Biochemist: The target is the SRPBCC domain-containing protein from Larkinella knui.

Target sequence: MTPSDFTTTLLVDQSPDEVFNTINDVDRWWTENLHGTSHQLNDEFTVHFPGIHESTQKVVTLIPGQKIEWLVTESDLTRFQERQEWTGTTIQFDITSKGDKTELRFTHVGLVPDVQCYTSCTQGWTHFINGSLLHLFTTGKGNPGKSVAKSKTAMD

Starting minibinder: NPPSELDVRVLRSAIRFFLSFMFNPEDIRSEEDLEELREKFREYMREQIEDIVRDYNLEESFEEILEEILAQ

Backbone model:
Amino acid sequence: MTPSDFTTTLLVDQSPDEVFNTINDVDRWWTENLHGTSHQLNDEFTVHFPGIHESTQKVVTLIPGQKIEWLVTESDLTRFQERQEWTGTTIQFDITSKGDKTELRFTHVGLVPDVQCYTSCTQGWTHFINGSLLHLFTTGKGNPGKSVAKSKTAMD
Amino acid sequence: NPPSELDVRVLRSAIRFFLSFMFNPEDIRSEEDLEELREKFREYMREQIEDIVRDYNLEESFEEILEEILAQ
């Protein structure tokens, strides 16, 4: 982690174990267009935002109630010339008790101002972490990217 | 009842995210371009946030937020 890596923090009422388990239900807060699993060490999952982003994450740290780390092994940010900028970066969730609340610190190691997608990617994380995931913790409903099944019913 | 600040926050962040990926600012050169962007964006967002807008009564907030962001 460097001072310029994107990071943001949530403070929530759920226990550390609840926060941990909810993050691992990735389709509830990030995207329903998900293939694979994230529940065990070395699990891999691919997320897909049509026309925007595809990336594969590998679970490299999984410490219940404390820490989750994903290594991004493949990426394609289709709108940018540097389409593979996420590859080799690390996505980290650090979970800490803070009195009767739980602090979640999100960090994307390697997502720094020099990368081409920085502004768009940090706006994305701001939505999915500070918006969708926080809303999921607070109300039970996130705002993940939706599956595209509806587009298949359109006439030619 | 009016939507909560958290509901509005989710909606605002969703709008910023999807706008940032849907258009290149250099392609907006007229009011006609901007109106076309609005219509395309509304159509796209229907699929992505329809449930949260409906479930939390955010239709008026959506239009207000979109115009606020586009004015920037």

Structural biologist: All structures and binding effects here are model predictions, so experiments might show something different.

Biochemist: Binder Ala14 rests against target His127 and hydrogen-bonds to it through the backbone. What does A14F do?

Structural biologist: It ranks lower than the starting design, our baseline. No reliable binding mode emerges; a phenyl ring may be too bulky this close to the target.

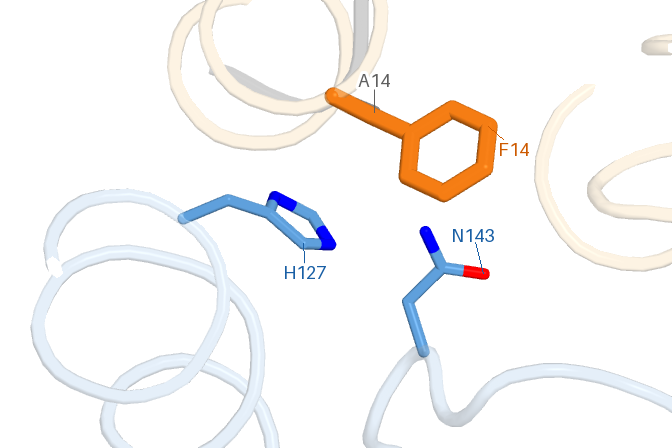
A14F near target His127 and Asn143, with the old side chain gray, the new one orange and target residues blue. Dashes in these pictures mark polar contacts in a single prediction; the text goes by what most predictions agree on, which may be fewer bonds.

Biochemist: And L6V? Binder Leu6 lies against target Leu134, His135 and Thr138.

Structural biologist: Predicted affinity is lower, and the binder's placement is uncertain. Valine may be too short to reach that patch.

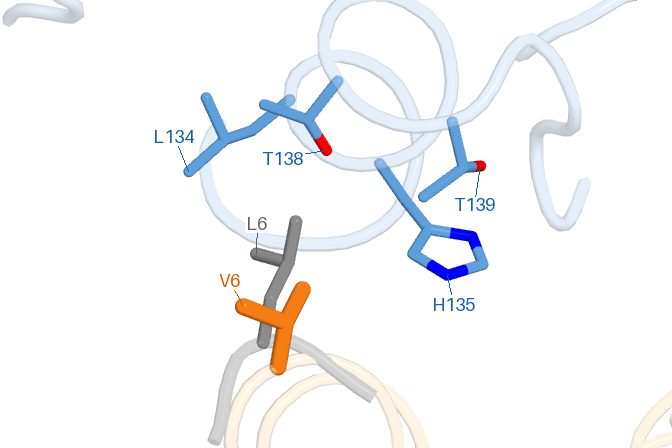
L6V beside target Leu134, His135 and Thr138.

Biochemist: L6F+A14P+F21L changes both those positions plus binder Phe21, which contacts target Ile52, Phe80 and Ser120.

Structural biologist: That variant ranks far lower, with no dependable structure. Proline probably disrupts the first helix, though any of the substitutions could contribute.

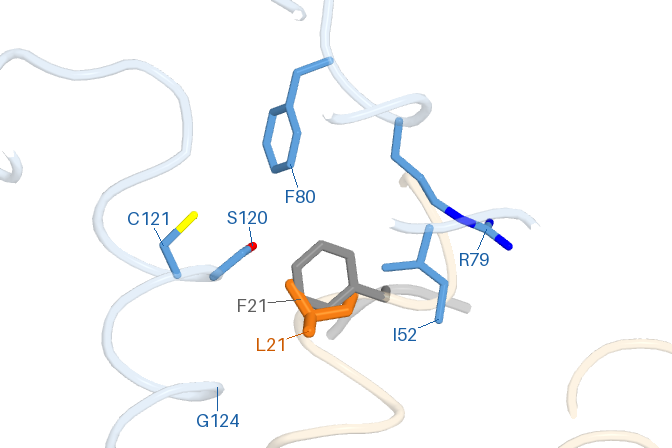
F21L among target Ile52, Phe80 and Ser120.

Biochemist: What about F17I+F23Y? Binder Phe17 covers target Gly124 and Phe128, while Phe23, in a binder loop, grazes target Arg79.

Structural biologist: It is predicted to bind much more weakly. The new contacts are unresolved, so the loss of Phe17's flat ring is only a suspected cause.

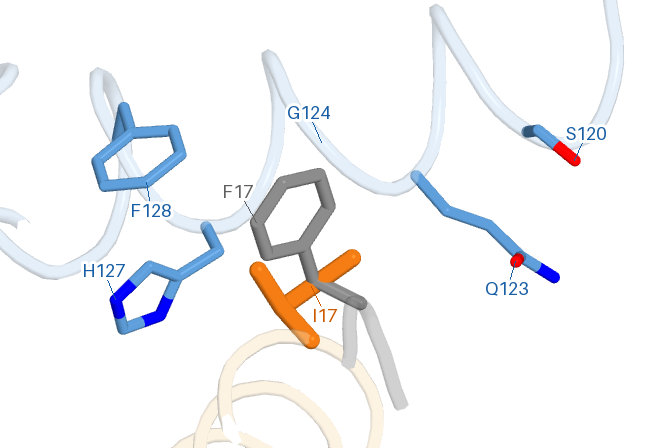
F17I facing target Gly124, His127 and Phe128.

Biochemist: Leu37, in the binder's second helix, makes no lasting target contact. How does L37F fare?

Structural biologist: It ranks far higher and becomes the baseline. Phe37 has no lasting contact either, but binder Val10 gains target Asn143, binder Ser20 hydrogen-bonds to target Ser120, and binder Asp55 replaces Asp51 in a salt bridge with target Lys141. The effect may be indirect, perhaps through helix packing.

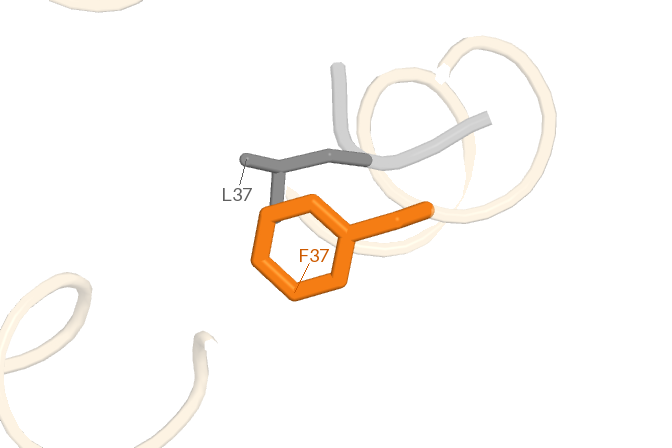
L37F, with no target residue close enough to draw.

Biochemist: R9S+F37L reverses that and shortens binder Arg9, which brushes target Asn130 and Leu134.

Structural biologist: The modelled interaction gets much weaker. Neither new residue holds the target, and those gains at binder Val10 and Ser20 vanish. The reversal could explain this, leaving the role of R9S unclear.

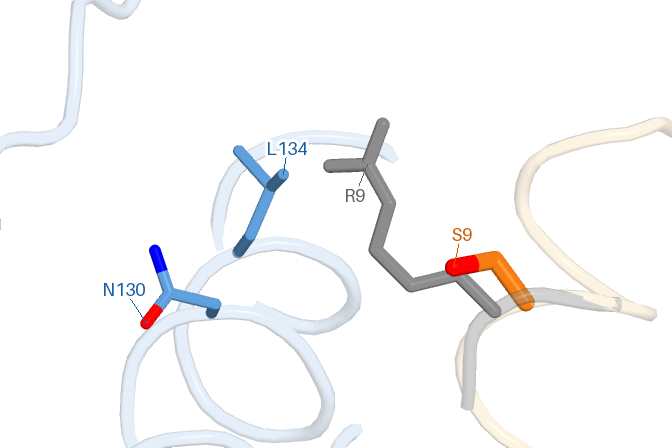
R9S near target Asn130 and Leu134.

Biochemist: Binder Asp51 now only skims target Lys141 and Lys146. What happens with D51T?

Structural biologist: Predicted affinity is much lower. Threonine just reaches target Lys141, and binder Tyr56 loses its hydrogen bond to target Thr139. A negative charge probably helps near these lysines even without a persistent salt bridge.

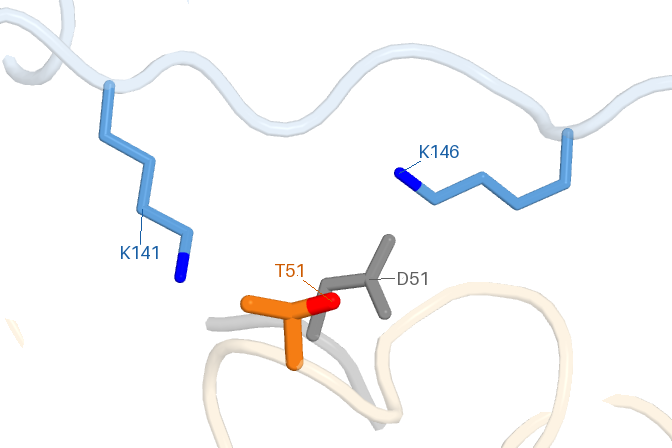
D51T beside target Lys141 and Lys146.

Biochemist: A14I+D55N enlarges the alanine against target His127 and neutralizes the aspartate paired with target Lys141.

Structural biologist: It ranks far lower and cannot be placed reliably. Crowding would fit the A14F result, but the lost charge may matter too.

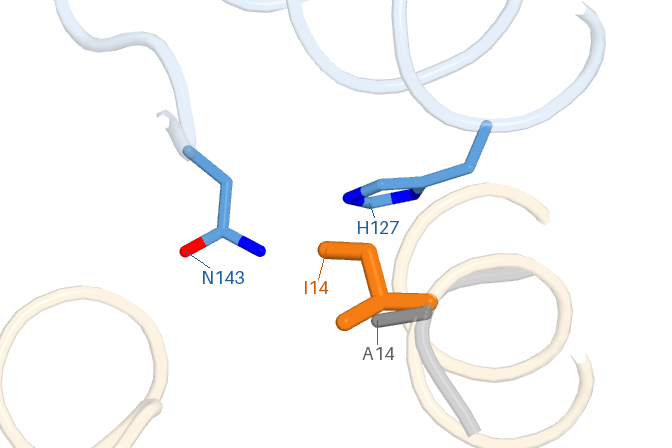
A14I laid onto the earlier design's pose, near target His127 and Asn143.

Biochemist: And V10L+Y56H? Binder Val10 meets target Gly131, His135 and Asn143; binder Tyr56 meets target His135, Thr139 and Lys141.

Structural biologist: The pair is predicted to be harmful. Leu10 loses target Asn143, while His56 loses target Lys141 and the hydrogen bond to Thr139. Either loss could be responsible.

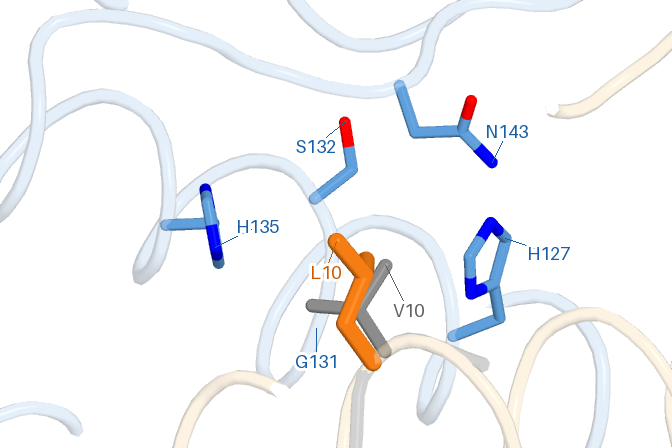
V10L among target Gly131, His135 and Asn143.

Biochemist: What of R9D+R16Q+Y44F? Binder Arg9 lightly touches target Asn130 and Leu134, binder Arg16 grazes target Gln123, and binder Tyr44 has no regular partner.

Structural biologist: It is predicted to bind far more weakly. Gln16 hydrogen-bonds to target Gln123 and Phe44 reaches target Val148, but the binder shifts and its Leu6 leaves its patch. The new contacts apparently cannot compensate.

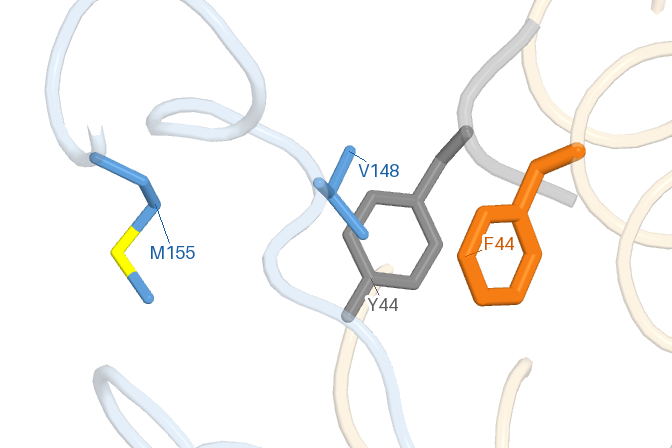
Y44F with target Val148 and Met155.

Biochemist: F17L alone replaces the ring over target Gly124 and Phe128.

Structural biologist: It ranks far lower. Leucine keeps both neighbors and adds target Gln123 and His127, yet binder Ala14, Phe18 and Ser20 lose contacts. The ring may seat the whole helix in a way a branched side chain cannot.

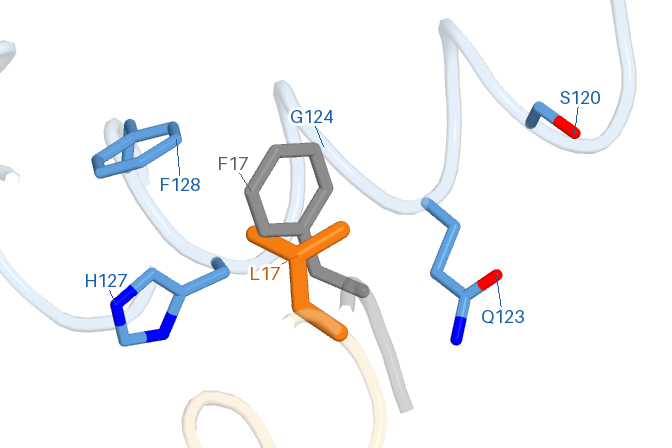
F17L against target Gln123, Gly124, His127 and Phe128.

Biochemist: How about F21M+Y56T? Binder Phe21 sits among target Ile52, Phe80, Ser120 and Cys121, and binder Tyr56 against target His135, Thr139 and Lys141.

Structural biologist: The modelled interaction gets weaker. Met21 keeps target Ile52 and Phe80, and its backbone hydrogen-bonds to target Arg79, while Thr56 falls out of contact. Losing either ring plausibly costs packing.

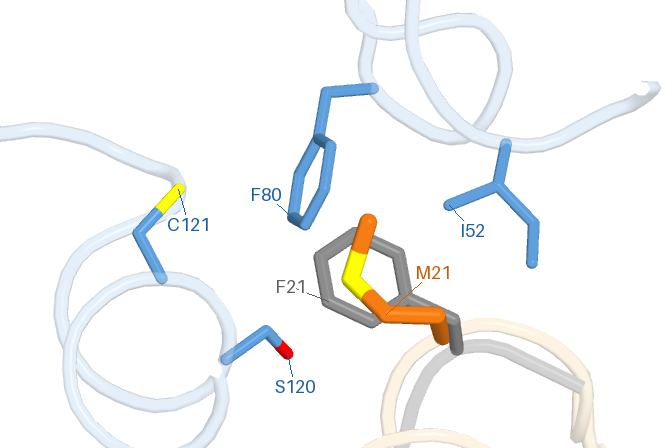
F21M among target Ile52, Phe80, Ser120 and Cys121.

Biochemist: L6Y+S13E+F21Y alters the leucine by target Leu134, the serine hydrogen-bonded to target His127, and the phenylalanine by target Phe80.

Structural biologist: Predicted affinity is far lower, with no trustworthy arrangement. All the side chains grow, which may crowd the interface, but I cannot single one out.

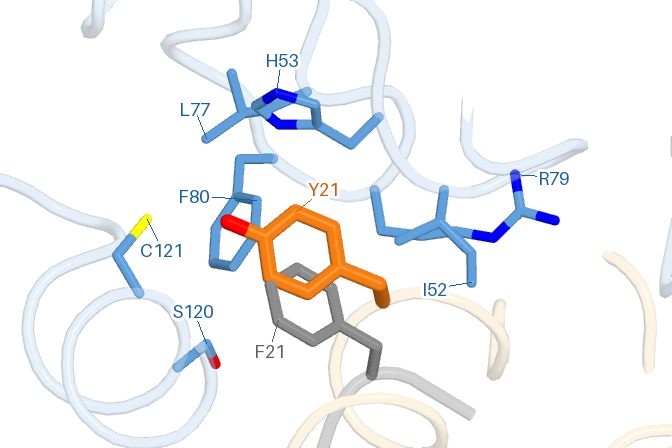
F21Y near target Ile52, Arg79, Phe80 and Ser120.

Biochemist: And K40R+E47D+Q48E? Binder Lys40 has no stable partner, binder Glu47 hydrogen-bonds to target Lys152 and Thr153, and binder Gln48 leans on target Lys146.

Structural biologist: This variant is predicted to bind more tightly and becomes the baseline. Arg40 brushes target Met155, Asp47 forms a salt bridge with target Lys150, and Glu48 makes backbone hydrogen bonds with target Asn143 and Lys146. Binder Asp51 also regains its bridge to target Lys141. Acids seem to suit this lysine-rich stretch, though no substitution is isolated.

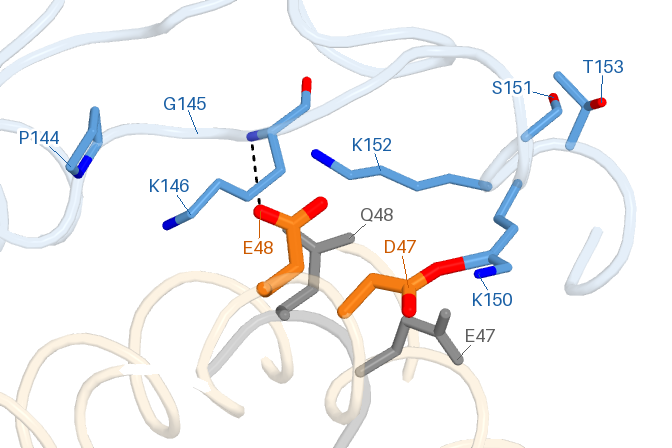
Q48E and E47D alongside target Lys146, Lys150, Lys152 and Thr153.

Biochemist: R40P replaces that arginine at the edge of target Met155.

Structural biologist: It is predicted to be very harmful. Pro40 makes no lasting contact, and binder Tyr44 and Ile52 lose target Lys152 and Lys141, respectively. Lacking a backbone amide hydrogen, proline probably distorts the second helix.

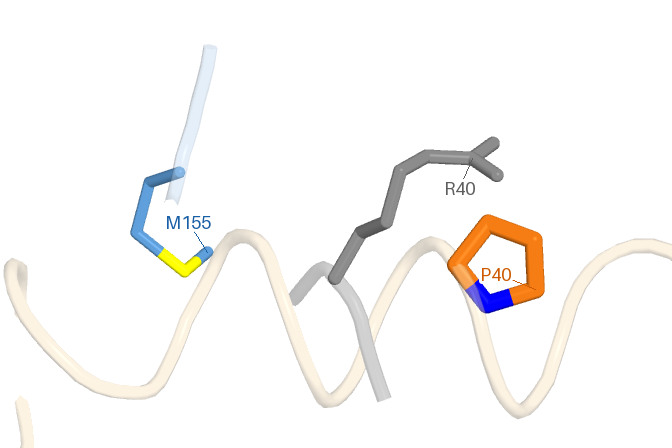
R40P near target Met155.

Biochemist: What about D7E+A14P? Binder Asp7 hydrogen-bonds to target His135, and binder Ala14 still adjoins target His127.

Structural biologist: It ranks far lower, and the complex is poorly defined. A helix-breaking proline is again the suspect, although the longer acid may contribute.

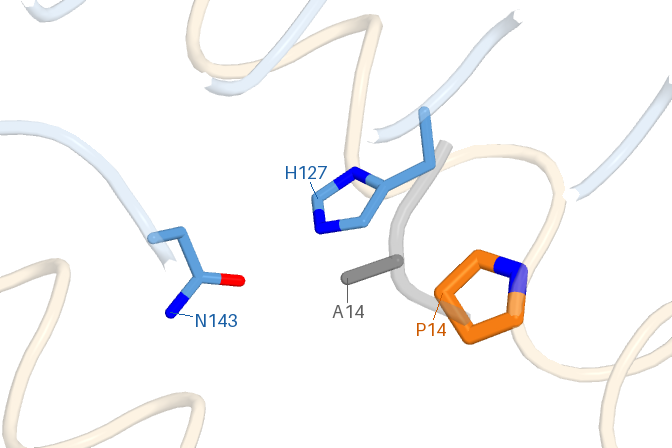
A14P laid onto the earlier design's pose, beside target His127 and Asn143.

Biochemist: Y56D puts an acid where tyrosine contacts target His135 and Lys141 and hydrogen-bonds to Thr139.

Structural biologist: The modelled interaction gets far weaker. Asp56 finds no steady partner, the binder moves, and its Glu48 loses backbone hydrogen bonds. Despite the nearby lysine, this position seems to need reach and ring surface more than charge.

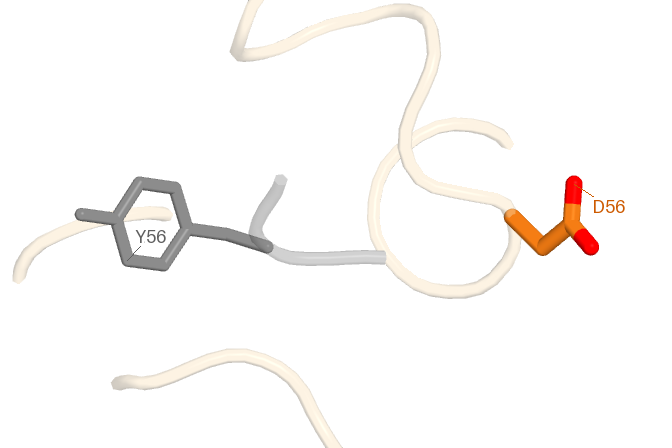
Y56D, with the old binder laid onto the new pose and no target residue close enough to draw.

Biochemist: And R40E, reversing the charge beside target Met155?

Structural biologist: It is predicted to be harmless, ranking about the same, so the baseline stays. Glu40 loses that light contact, and binder Tyr44 loses target Lys152. Both also happen with proline, suggesting that its penalty comes from the backbone.

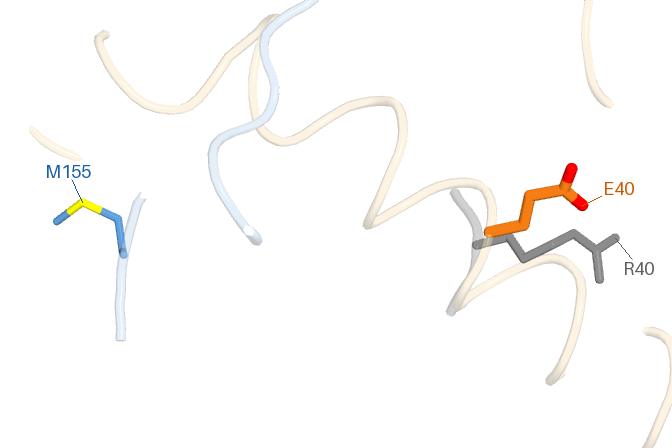
R40E near target Met155.

Biochemist: S4T+M22L changes binder Ser4, a loop residue without a regular target contact, and binder Met22, which touches target Met155.

Structural biologist: Predicted affinity is higher, and both substitutions are kept. Leu22 retains target Met155 and adds target Ile52, while binder Phe17 gains target Phe49. Snugger hydrophobic packing is a plausible reason, though Thr4, still without a partner, could act indirectly.

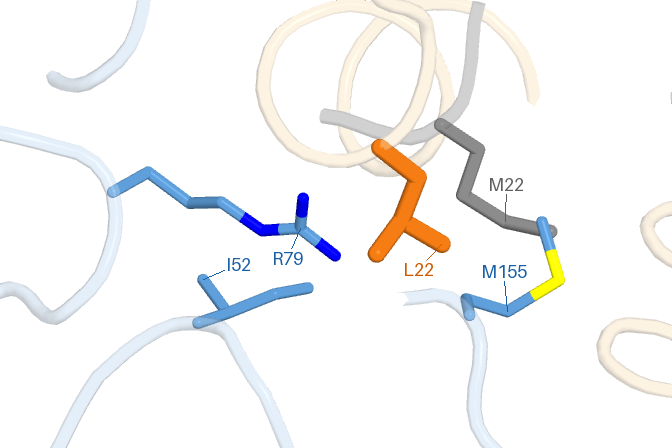
M22L with target Ile52, Arg79 and Met155.

Biochemist: Which design is best overall?

Structural biologist: The one carrying S4T+M22L+L37F+K40R+E47D+Q48E. It ranks far higher than the start, and its interface is confidently predicted.

Final sequence: NPPTELDVRVLRSAIRFFLSFLFNPEDIRSEEDLEEFRERFREYMRDEIEDIVRDYNLEESFEEILEEILAQ

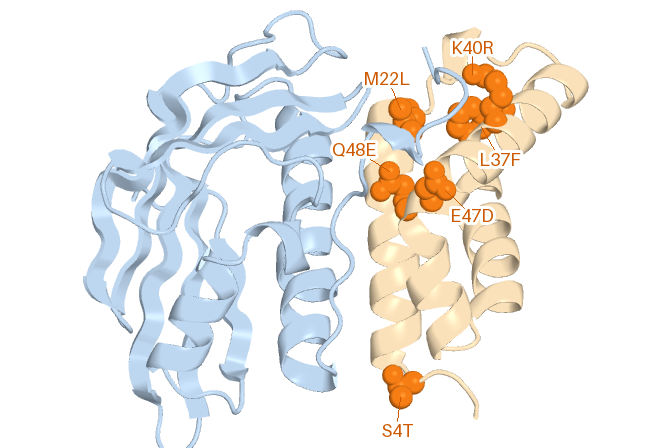
The final complex, with the target pale blue, the binder pale orange and side chains that differ from the start as orange spheres.

Biochemist: So what does this target want from a binder?

Structural biologist: On the binder's first helix, the predictions favor closely fitted nonpolar side chains: Leu6 against target Leu134 and His135, a small Ala14 at target His127, and an aromatic Phe17 over target Gly124 and Phe128. Binder Val10, Phe21 and Leu22 extend that face, and Asp7 and Ser13 hydrogen-bond to the target's histidines, though these positions change only in combinations.

On the second helix, they favor acids at 47, 48, 51 and 55 facing target Lys141, Lys146 and Lys150, with the clearest evidence for binder Asp51. They also favor Tyr56, which supplies both a ring and a hydrogen bond, and Phe37, which reaches target Met155 in the final design. Binder position 40 accepts either charge.

They disfavor proline in either helix, bulk at binder position 14, shortening Leu6, neutralizing Asp51, and giving up the rings at 17, 37 or 56.